Sequence changes in an antibody Fv against an Afipia DUF2019 domain-containing protein

Target, the DUF2019 domain-containing protein from Afipia: MSRRIELETASVEDLVALFADIAVKQNAALENIRSSEYNRLYGEMEEVAAQLKSREGDQRRALLPLYTHPNPTVRFKAAIATLALAPREARDVLQLIKDRKEYPIAMNASQMLRAVDEGRYIPT

Starting Fv, numbered sequentially along each chain: VH: EVQLVESGGGLVQPGGSLRLSCAASGFDIEYDFMHWVRQAPGKGLEWVASIFSDVDTEYYADSVKGRFTISADTSKNTAYLQMNSLRAEDTAVYYCARETFLFPGVFYFYIDYWGQGTLVTVSS VL: DIQMTQSPSSLSASVGDRVTITCRASQSKGSILAWYQQKPGKAPKLLIYSDDKLASGVPSRFSGSRSGTDFTLTISSLQPEDFATYYCQQHGIFYNLYTFGQGTKVEIK

In silico complex, binder last:
């Protein structure tokens, strides 16, 4: 069975767990300077987010509890994925990562907030 | 157009101090990594220090830690390198350099602009 | 401490030769994110970023690649203007990973 078919049959809860697992692996890739692994995992995360978005009512809403995850990369990725759904709450997550100086992701949070404010990134 | 102009180099005795400036134009230094990189005569490139002003983050090479301080005045769009307790081995051309992130979602850093450098000579 | 080991330290080649320069990180399996060219008396110039992407205005004879923890810069057909010193640089978002290789001087016969 192809991975696309597997995602289409996964429960929302399983997709959320997979999203968090991918973000934890991206954090580990970042800490170990494994940029090609990070970028591959980015593609996998986009597929999971797209599957959640396609579910009735946009089930990316199920990612909102990840805003309090202990791993800052998980919080960051969940905020990015939900900017269109919960723009104020997602921005608060990004701002808090920045204010706490949670390096290295704090720099990404700073640049994402700037990109949204300047219209260079438009959440969908 | 992006420009970086270093100044403040010169001849100084061992134990002395100098302050280097890097006037930036064409971009806002608050949201990019700014670096100092030096090159001793006939030698390779050596990273010295970095600053990301929006999150108040600074890094130093072991060879200069405790003696050098990187800073920025974002209202003047200028980065600085305060060099104290200078030694003969600090003799080098000092380059100011910019590093920026690429969005969305791909984790790349690269130095895309360099100044022309300013010479620091530490000699009695 | 992370060190970049660049080889060879120098080489001499003829116009038209294929030239390969290698870097390896000493402590982590991180990516080499950039290669720089520096000509005498000039500031360095970015050639390759993100392992294998050409910077603006860089001729297609330059290419970058990786195999595991080894990173290579290749010049497919050396030209007279390619006389320079080449540096790899490991991108680091961690405090001790902003390091350059020691350089490879390319001399044209």
């Amino acid at each position: 069975m192809s991975r696309r078919i597997e995602l289409e049959t996964a429960s929302v809860e399983d997709l959320v767990a997979l999203f968090a697992d991918i973000a934890v692996k991206q954090n580990a890739a970042l800490e170990n300077i494994r940029s090609s692994e990070y970028n591959r995992l980015y593609g996998e995360m986009e597929e999971v987010a797209a599957q959640l978005k396609s579910r009735e009512g946009d089930q990316r809403r199920a990612l909102l509890p990840l805003y309090t995850h202990p791993n800052p990369t998980v919080r960051f990725k969940a905020a990015i994925a939900t900017l269109a759904l919960a723009p104020r709450e997602a921005r608060d997550v990004l701002q808090l990562i920045k204010d706490r100086k949670e390096y290295p992701i704090a720099m990404n949070a700073s640049q994402m907030l700037r990109a949204v404010d300047e219209g260079r990134y438009i959440p969908t | 157009e992006v420009q970086l102009v270093e100044s403040g180099g010169g001849l100084v005795q061992p134990g002395g101090s100098l302050r280097l400036s890097c006037a930036a134009s064409g971009f806002d230094i608050e949201y990019d990594f700014m670096h100092w990189v030096r090159q001793a005569p006939g030698k390779g490139l050596e990273w010295v220090a970095s600053i990301f002003s929006d999150v108040d983050t600074e890094y130093y090479a072991d060879s200069v830690k405790g003696r050098f301080t990187i800073s920025a005045d974002t209202s003047k769009n200028t980065a600085y390198l305060q060099m104290n307790s200078l030694r003969a081995e600090d003799t080098a051309v000092y380059y100011c350099a910019r590093e920026t992130f690429l969005f969305p979602g791909v984790f790349y850093f690269y130095i895309d602009y360099w100044g022309q450098g300013t010479l620091v000579t530490v000699s009695s | 401490d992370i060190q970049m080991t660049q080889s060879p330290s120098s080489l001499s080649a003829s116009v038209g030769d294929r030239v390969t320069i290698t870097c390896r990180a000493s402590q982590s399996k991180g990516s080499i994110l950039a290669w720089y060219q520096q000509k005498p008396g000039k500031a360095p110039k970015l050639l390759i970023y993100s392992d294998d992407k050409l910077a603006s205005g860089v001729p297609s004879r330059f290419s970058g690649s990786r195999s595991g923890t080894d990173f290579t810069l290749t010049i497919s057909s050396l030209q007279p203007e390619d006389f320079a010193t080449y540096y790899c640089q490991q991108h680091g978002i961690f405090y001790n990973l902003y390091t350059f290789g020691q350089g490879t001087k390319v001399e044209i016969k």

Every structure and binding effect described here is a computational prediction, not a measurement.

What happens when the starting design, the first parent sequence, receives VH Phe103Pro, VL Phe94Val and VL Tyr95Leu?

Result: The mutant is predicted to be neutral and is not kept. In CDR-H3, proline gives up packing against target Asn108, Gln111 and Met112. In CDR-L3, valine loses target Glu31 and Ile33, while leucine picks up Ile33, perhaps compensating in part.

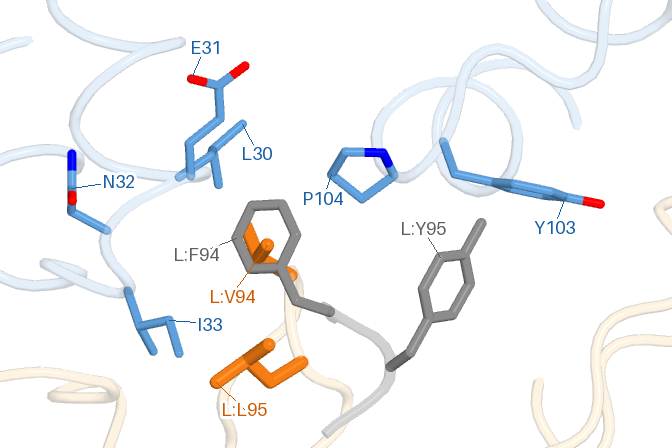
VL Phe94Val and Tyr95Leu near target Leu30, Ile33 and Pro104, with old side chains gray, new ones orange and target residues blue. Throughout, dashed lines are the polar contacts of just the one model drawn; some don't hold up in repeat predictions, and the text doesn't count them.

How do VH Val55Leu, VH Val106Pro and VL Ser31Asp fare together?

Result: The calculation favors this mutant, which becomes the parent sequence. The longer CDR-H2 leucine reaches beyond target Ala106 to Lys98, Tyr103 and Met107, and the CDR-H3 proline rests against target Asn39 and Tyr42. Where serine only grazed the target, the CDR-L1 aspartate hydrogen-bonds to target Ser35 and, backbone to backbone, Ile33.

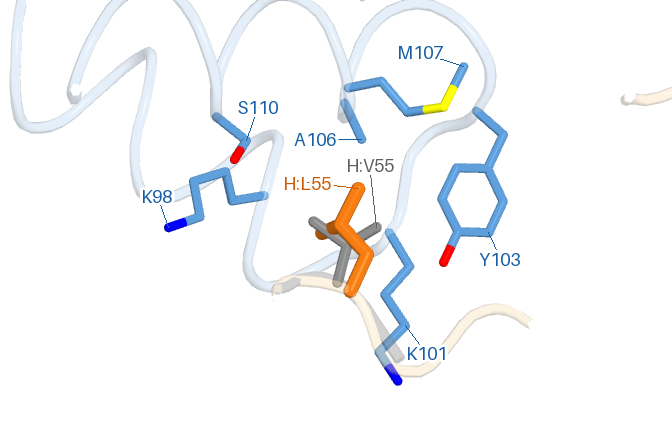
VH Val55Leu beside target Lys98, Tyr103, Ala106 and Met107.

What follows from VH Tyr31Thr with VH Pro106Val?

Result: The pair is predicted to be neutral, so the parent sequence stands. Threonine in CDR-H1 keeps the backbone hydrogen bond to target Gln111 and the packing against Arg114. Valine meets the same target residues as proline, suggesting that proline is not essential here.

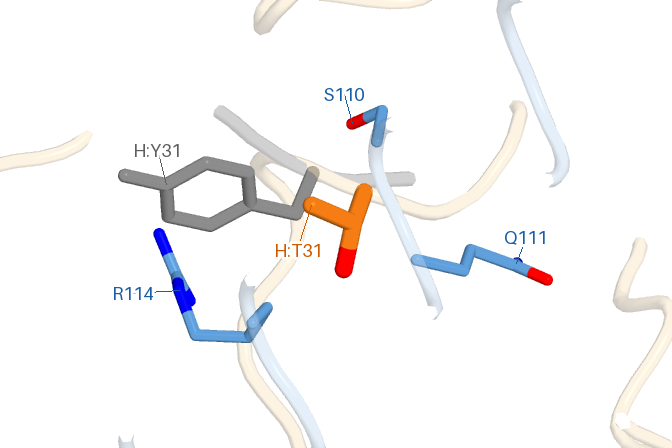
VH Tyr31Thr near target Gln111 and Arg114.

What is the effect of VH Asp32Asn, VH Phe52Asn and VL Gly30Ser?

Result: This combination is disfavored by the calculation and dropped. VH residue 32 loses its hydrogen bond to target Gln111, and VH residue 52 no longer covers target Met107 and Ser110. These losses may outweigh the serine's closer contact with target Ile33.

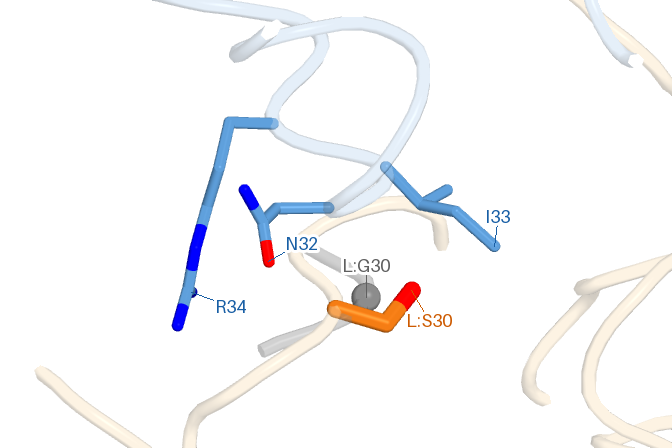
VL Gly30Ser beside target Asn32, Ile33 and Arg34.

What does VH Thr57Tyr, in CDR-H2, do alone?

Result: It is predicted to be beneficial and is carried forward. Tyrosine gives up threonine's hydrogen bond to target Tyr103 but lies against both Tyr103 and Met107. A broad ring probably suits this hydrophobic patch better than a small polar side chain.

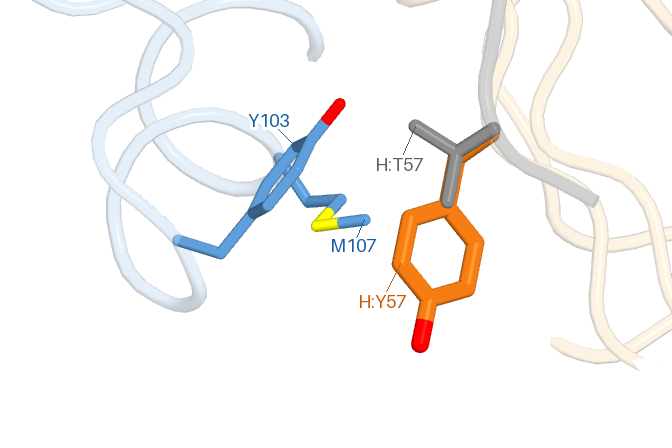
VH Thr57Tyr with target Tyr103 and Met107.

How does VH Phe107Tyr, in CDR-H3, compare with the parent sequence?

Result: Predicted to be neutral, it is not adopted. The ring still meets target Leu30 and Tyr38, and the backbone still bonds to Asn39. Gaining a hydrogen bond to target Asn108 while losing contact with Ser35 appears to be an even trade.

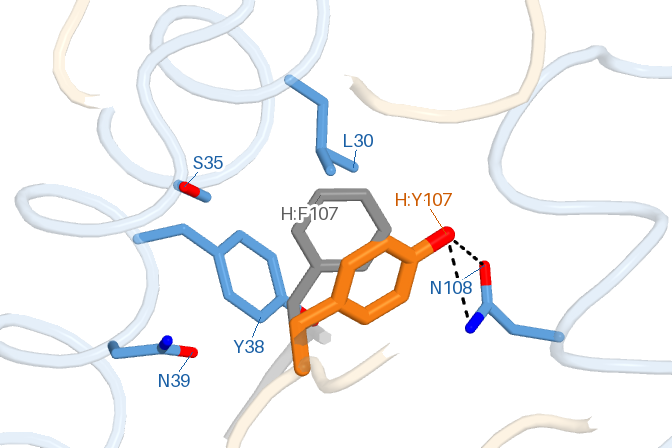
VH Phe107Tyr among target Leu30, Tyr38, Asn39 and Asn108.

What about VH Phe52Asp, in CDR-H2?

Result: The change is predicted to be strongly deleterious and is rejected. Phenylalanine sits against target Met107, Ser110 and Gln111, where a short, charged side chain would plausibly lose packing and be costly to bury. The mutant cannot be placed reliably on the target, so its contacts are unknown.

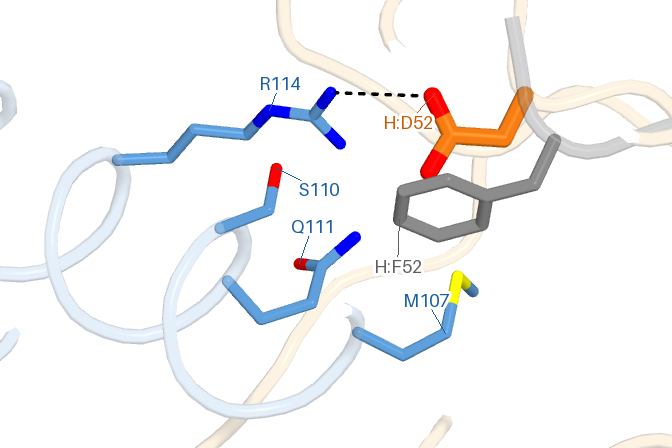
VH Phe52Asp with target Met107, Ser110 and Gln111.

What comes of pairing VH Gly105Ser with VL Asp31Ser?

Result: The calculation disfavors the pair, and the parent sequence stays. The CDR-H3 serine gains a hydrogen bond to target Asn39, but neighboring VH Pro104 loses target Tyr42 and Tyr121. VL Ser31 retains none of the aspartate's contacts along target Ile33 to Ser36.

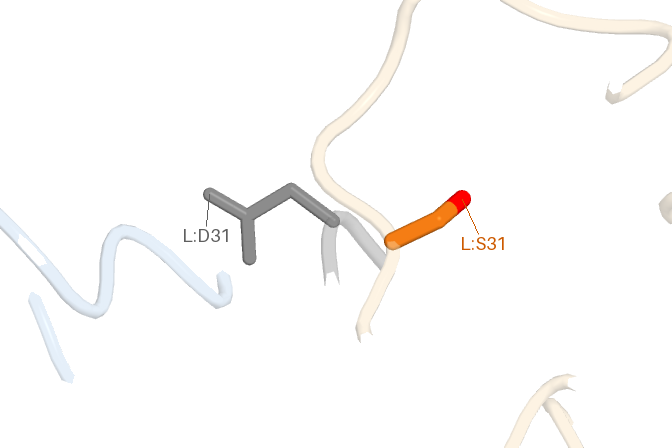
VL Asp31Ser, with the old binder laid onto the new pose and no target residue near enough to draw.

And what does VL Asp31Ser do by itself?

Result: It too is predicted to be deleterious and is discarded. Serine only brushes target Ile33 and Ser35, and the VH Phe107 backbone bond to target Asn39 disappears. Aspartate's advantage probably comes from a carboxylate that reaches farther and accepts several hydrogen bonds.

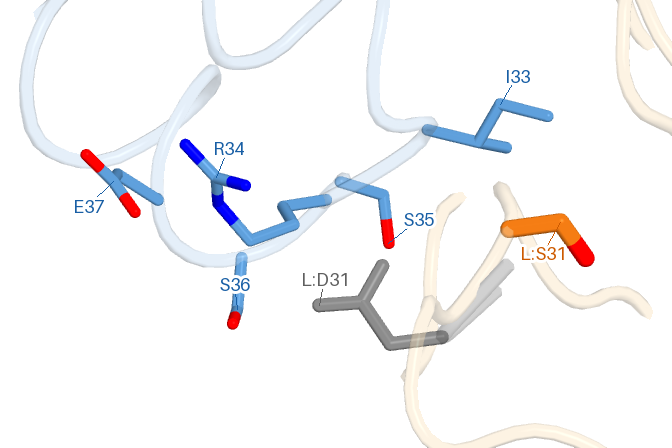
VL Asp31Ser alongside target Ile33 through Glu37.

How does VH Phe107Tyr fare alongside VL Ser28Gln?

Result: The prediction is neutral, and neither change is kept. Tyrosine again preserves the contacts with target Leu30, Tyr38 and Asn39, while VL residue 28 in CDR-L1 makes no lasting target contact in either form.

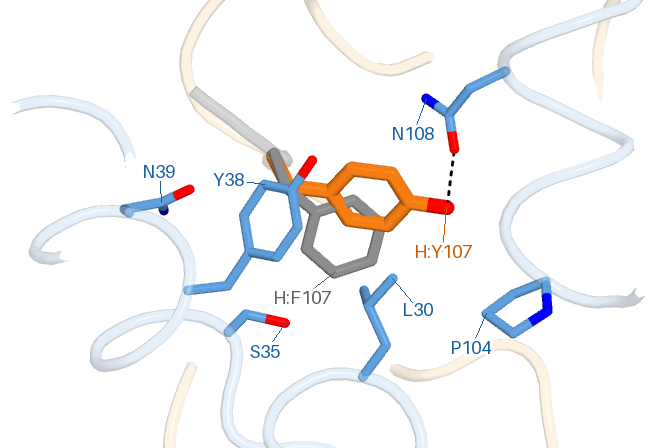
VH Phe107Tyr near target Leu30, Tyr38 and Asn108.

What happens with VH Asp54His and VH Phe107Ile?

Result: This mutant is strongly disfavored by the calculation and set aside. Histidine in CDR-H2 still hydrogen-bonds to target Lys98, but the salt bridge and the bond to Ser110 are gone. Isoleucine keeps target Tyr38 and Asn39 but loses Leu30 and Ser35. Either change, or both, could be responsible.

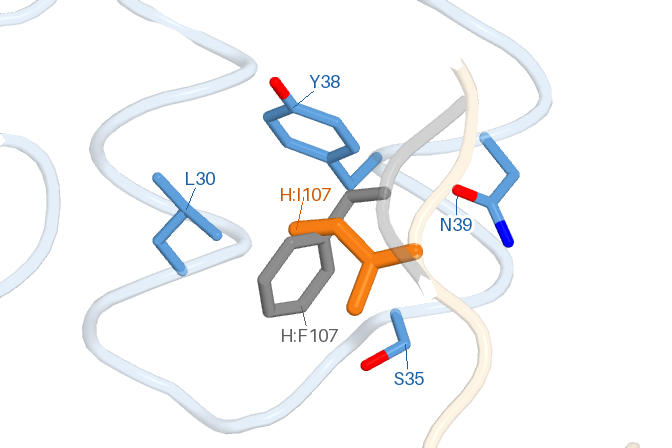
VH Phe107Ile with target Leu30, Ser35, Tyr38 and Asn39.

What do VH Asp32Tyr and VL Ser50Tyr do together?

Result: They are predicted to be beneficial and enter the parent sequence. The CDR-H1 tyrosine only skims target Gln111 and Arg120. The CDR-L2 tyrosine packs against and hydrogen-bonds to target Asn39, where serine had no stable contact. That extra reach may help, though neither change is tested alone.

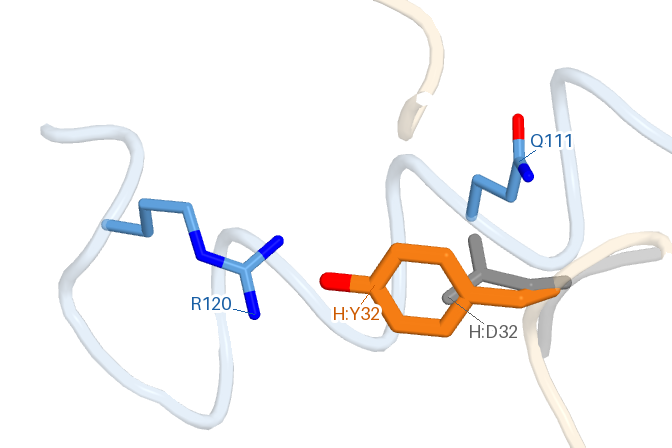
VH Asp32Tyr near target Gln111 and Arg120.

How does a mutant with VH Phe103Pro, VL Ile32Glu and VL Phe94Val compare?

Result: Favored by the calculation, it becomes the parent sequence. Proline replaces a ring that by now makes only glancing contact, and valine loses packing against target Pro104 and Met107. The CDR-L1 glutamate adds hydrogen bonds to the side chain and backbone of target Ser36. A carboxylate plausibly suits this polar stretch better than isoleucine, but its contribution is not isolated.

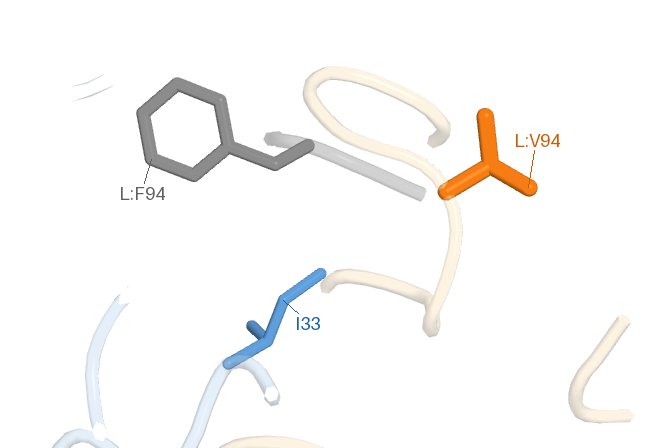
VL Phe94Val near target Ile33, with the old binder laid onto the new pose.

What is the effect of VH Glu58Thr with VL Asn96Gly?

Result: The pair is predicted to be beneficial and is kept. Neither position, in CDR-H2 and CDR-L3 respectively, steadily touches the target before or after, so the contacts do not explain the gain.

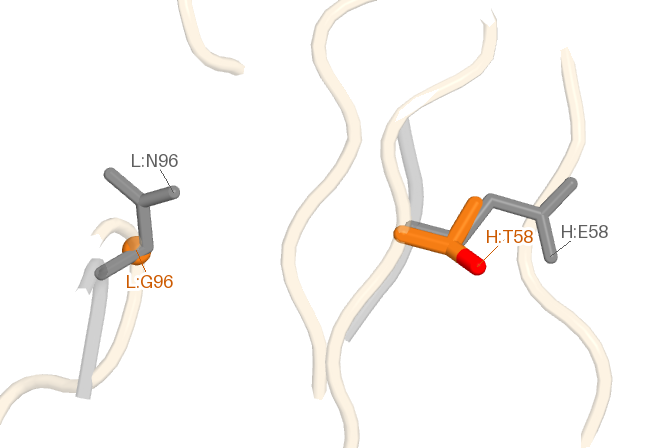
VH Glu58Thr and VL Asn96Gly, with no target residue near enough to draw.

This last mutant is the best overall, with a confidently modelled interface, and is strongly favored over the start: VH: EVQLVESGGGLVQPGGSLRLSCAASGFDIEYYFMHWVRQAPGKGLEWVASIFSDLDYTYYADSVKGRFTISADTSKNTAYLQMNSLRAEDTAVYYCARETFLPPGPFYFYIDYWGQGTLVTVSS VL: DIQMTQSPSSLSASVGDRVTITCRASQSKGDELAWYQQKPGKAPKLLIYYDDKLASGVPSRFSGSRSGTDFTLTISSLQPEDFATYYCQQHGIVYGLYTFGQGTKVEIK

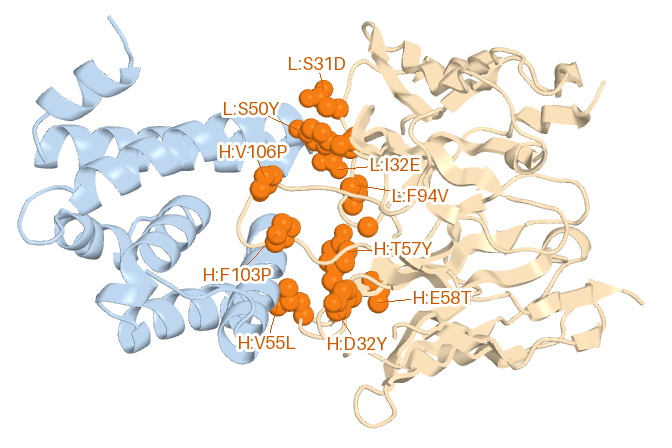
The final complex, with the target pale blue, the binder pale orange and side chains that differ from the start as orange spheres.

Against this target, the predictions favor large hydrophobic side chains around target Tyr103 and Met107. Single changes support aromatic rings at VH 52 and 57, while the evidence for VH Leu55 comes from a combination. Beside them, VH Asp54 pairs with target Lys98. At VH 107, either phenylalanine or tyrosine serves to cover target Leu30 and Tyr38.

Around target Ser35, Ser36 and Asn39, the favored designs offer hydrogen-bonding partners: acidic residues at VL 31 and 32 and tyrosine at VL 50. Only VL Asp31 is tested alone, and in the final model it simply packs against target Ser36, while VL Glu32 bonds to target Ser35.

The rings at VH 31, VH 103 and VL 94 appear dispensable in the combinations tried. The predictions argue against small polar or charged residues at VH 52, serine at VL 31, and removing the VH 54 carboxylate together with the VH 107 ring.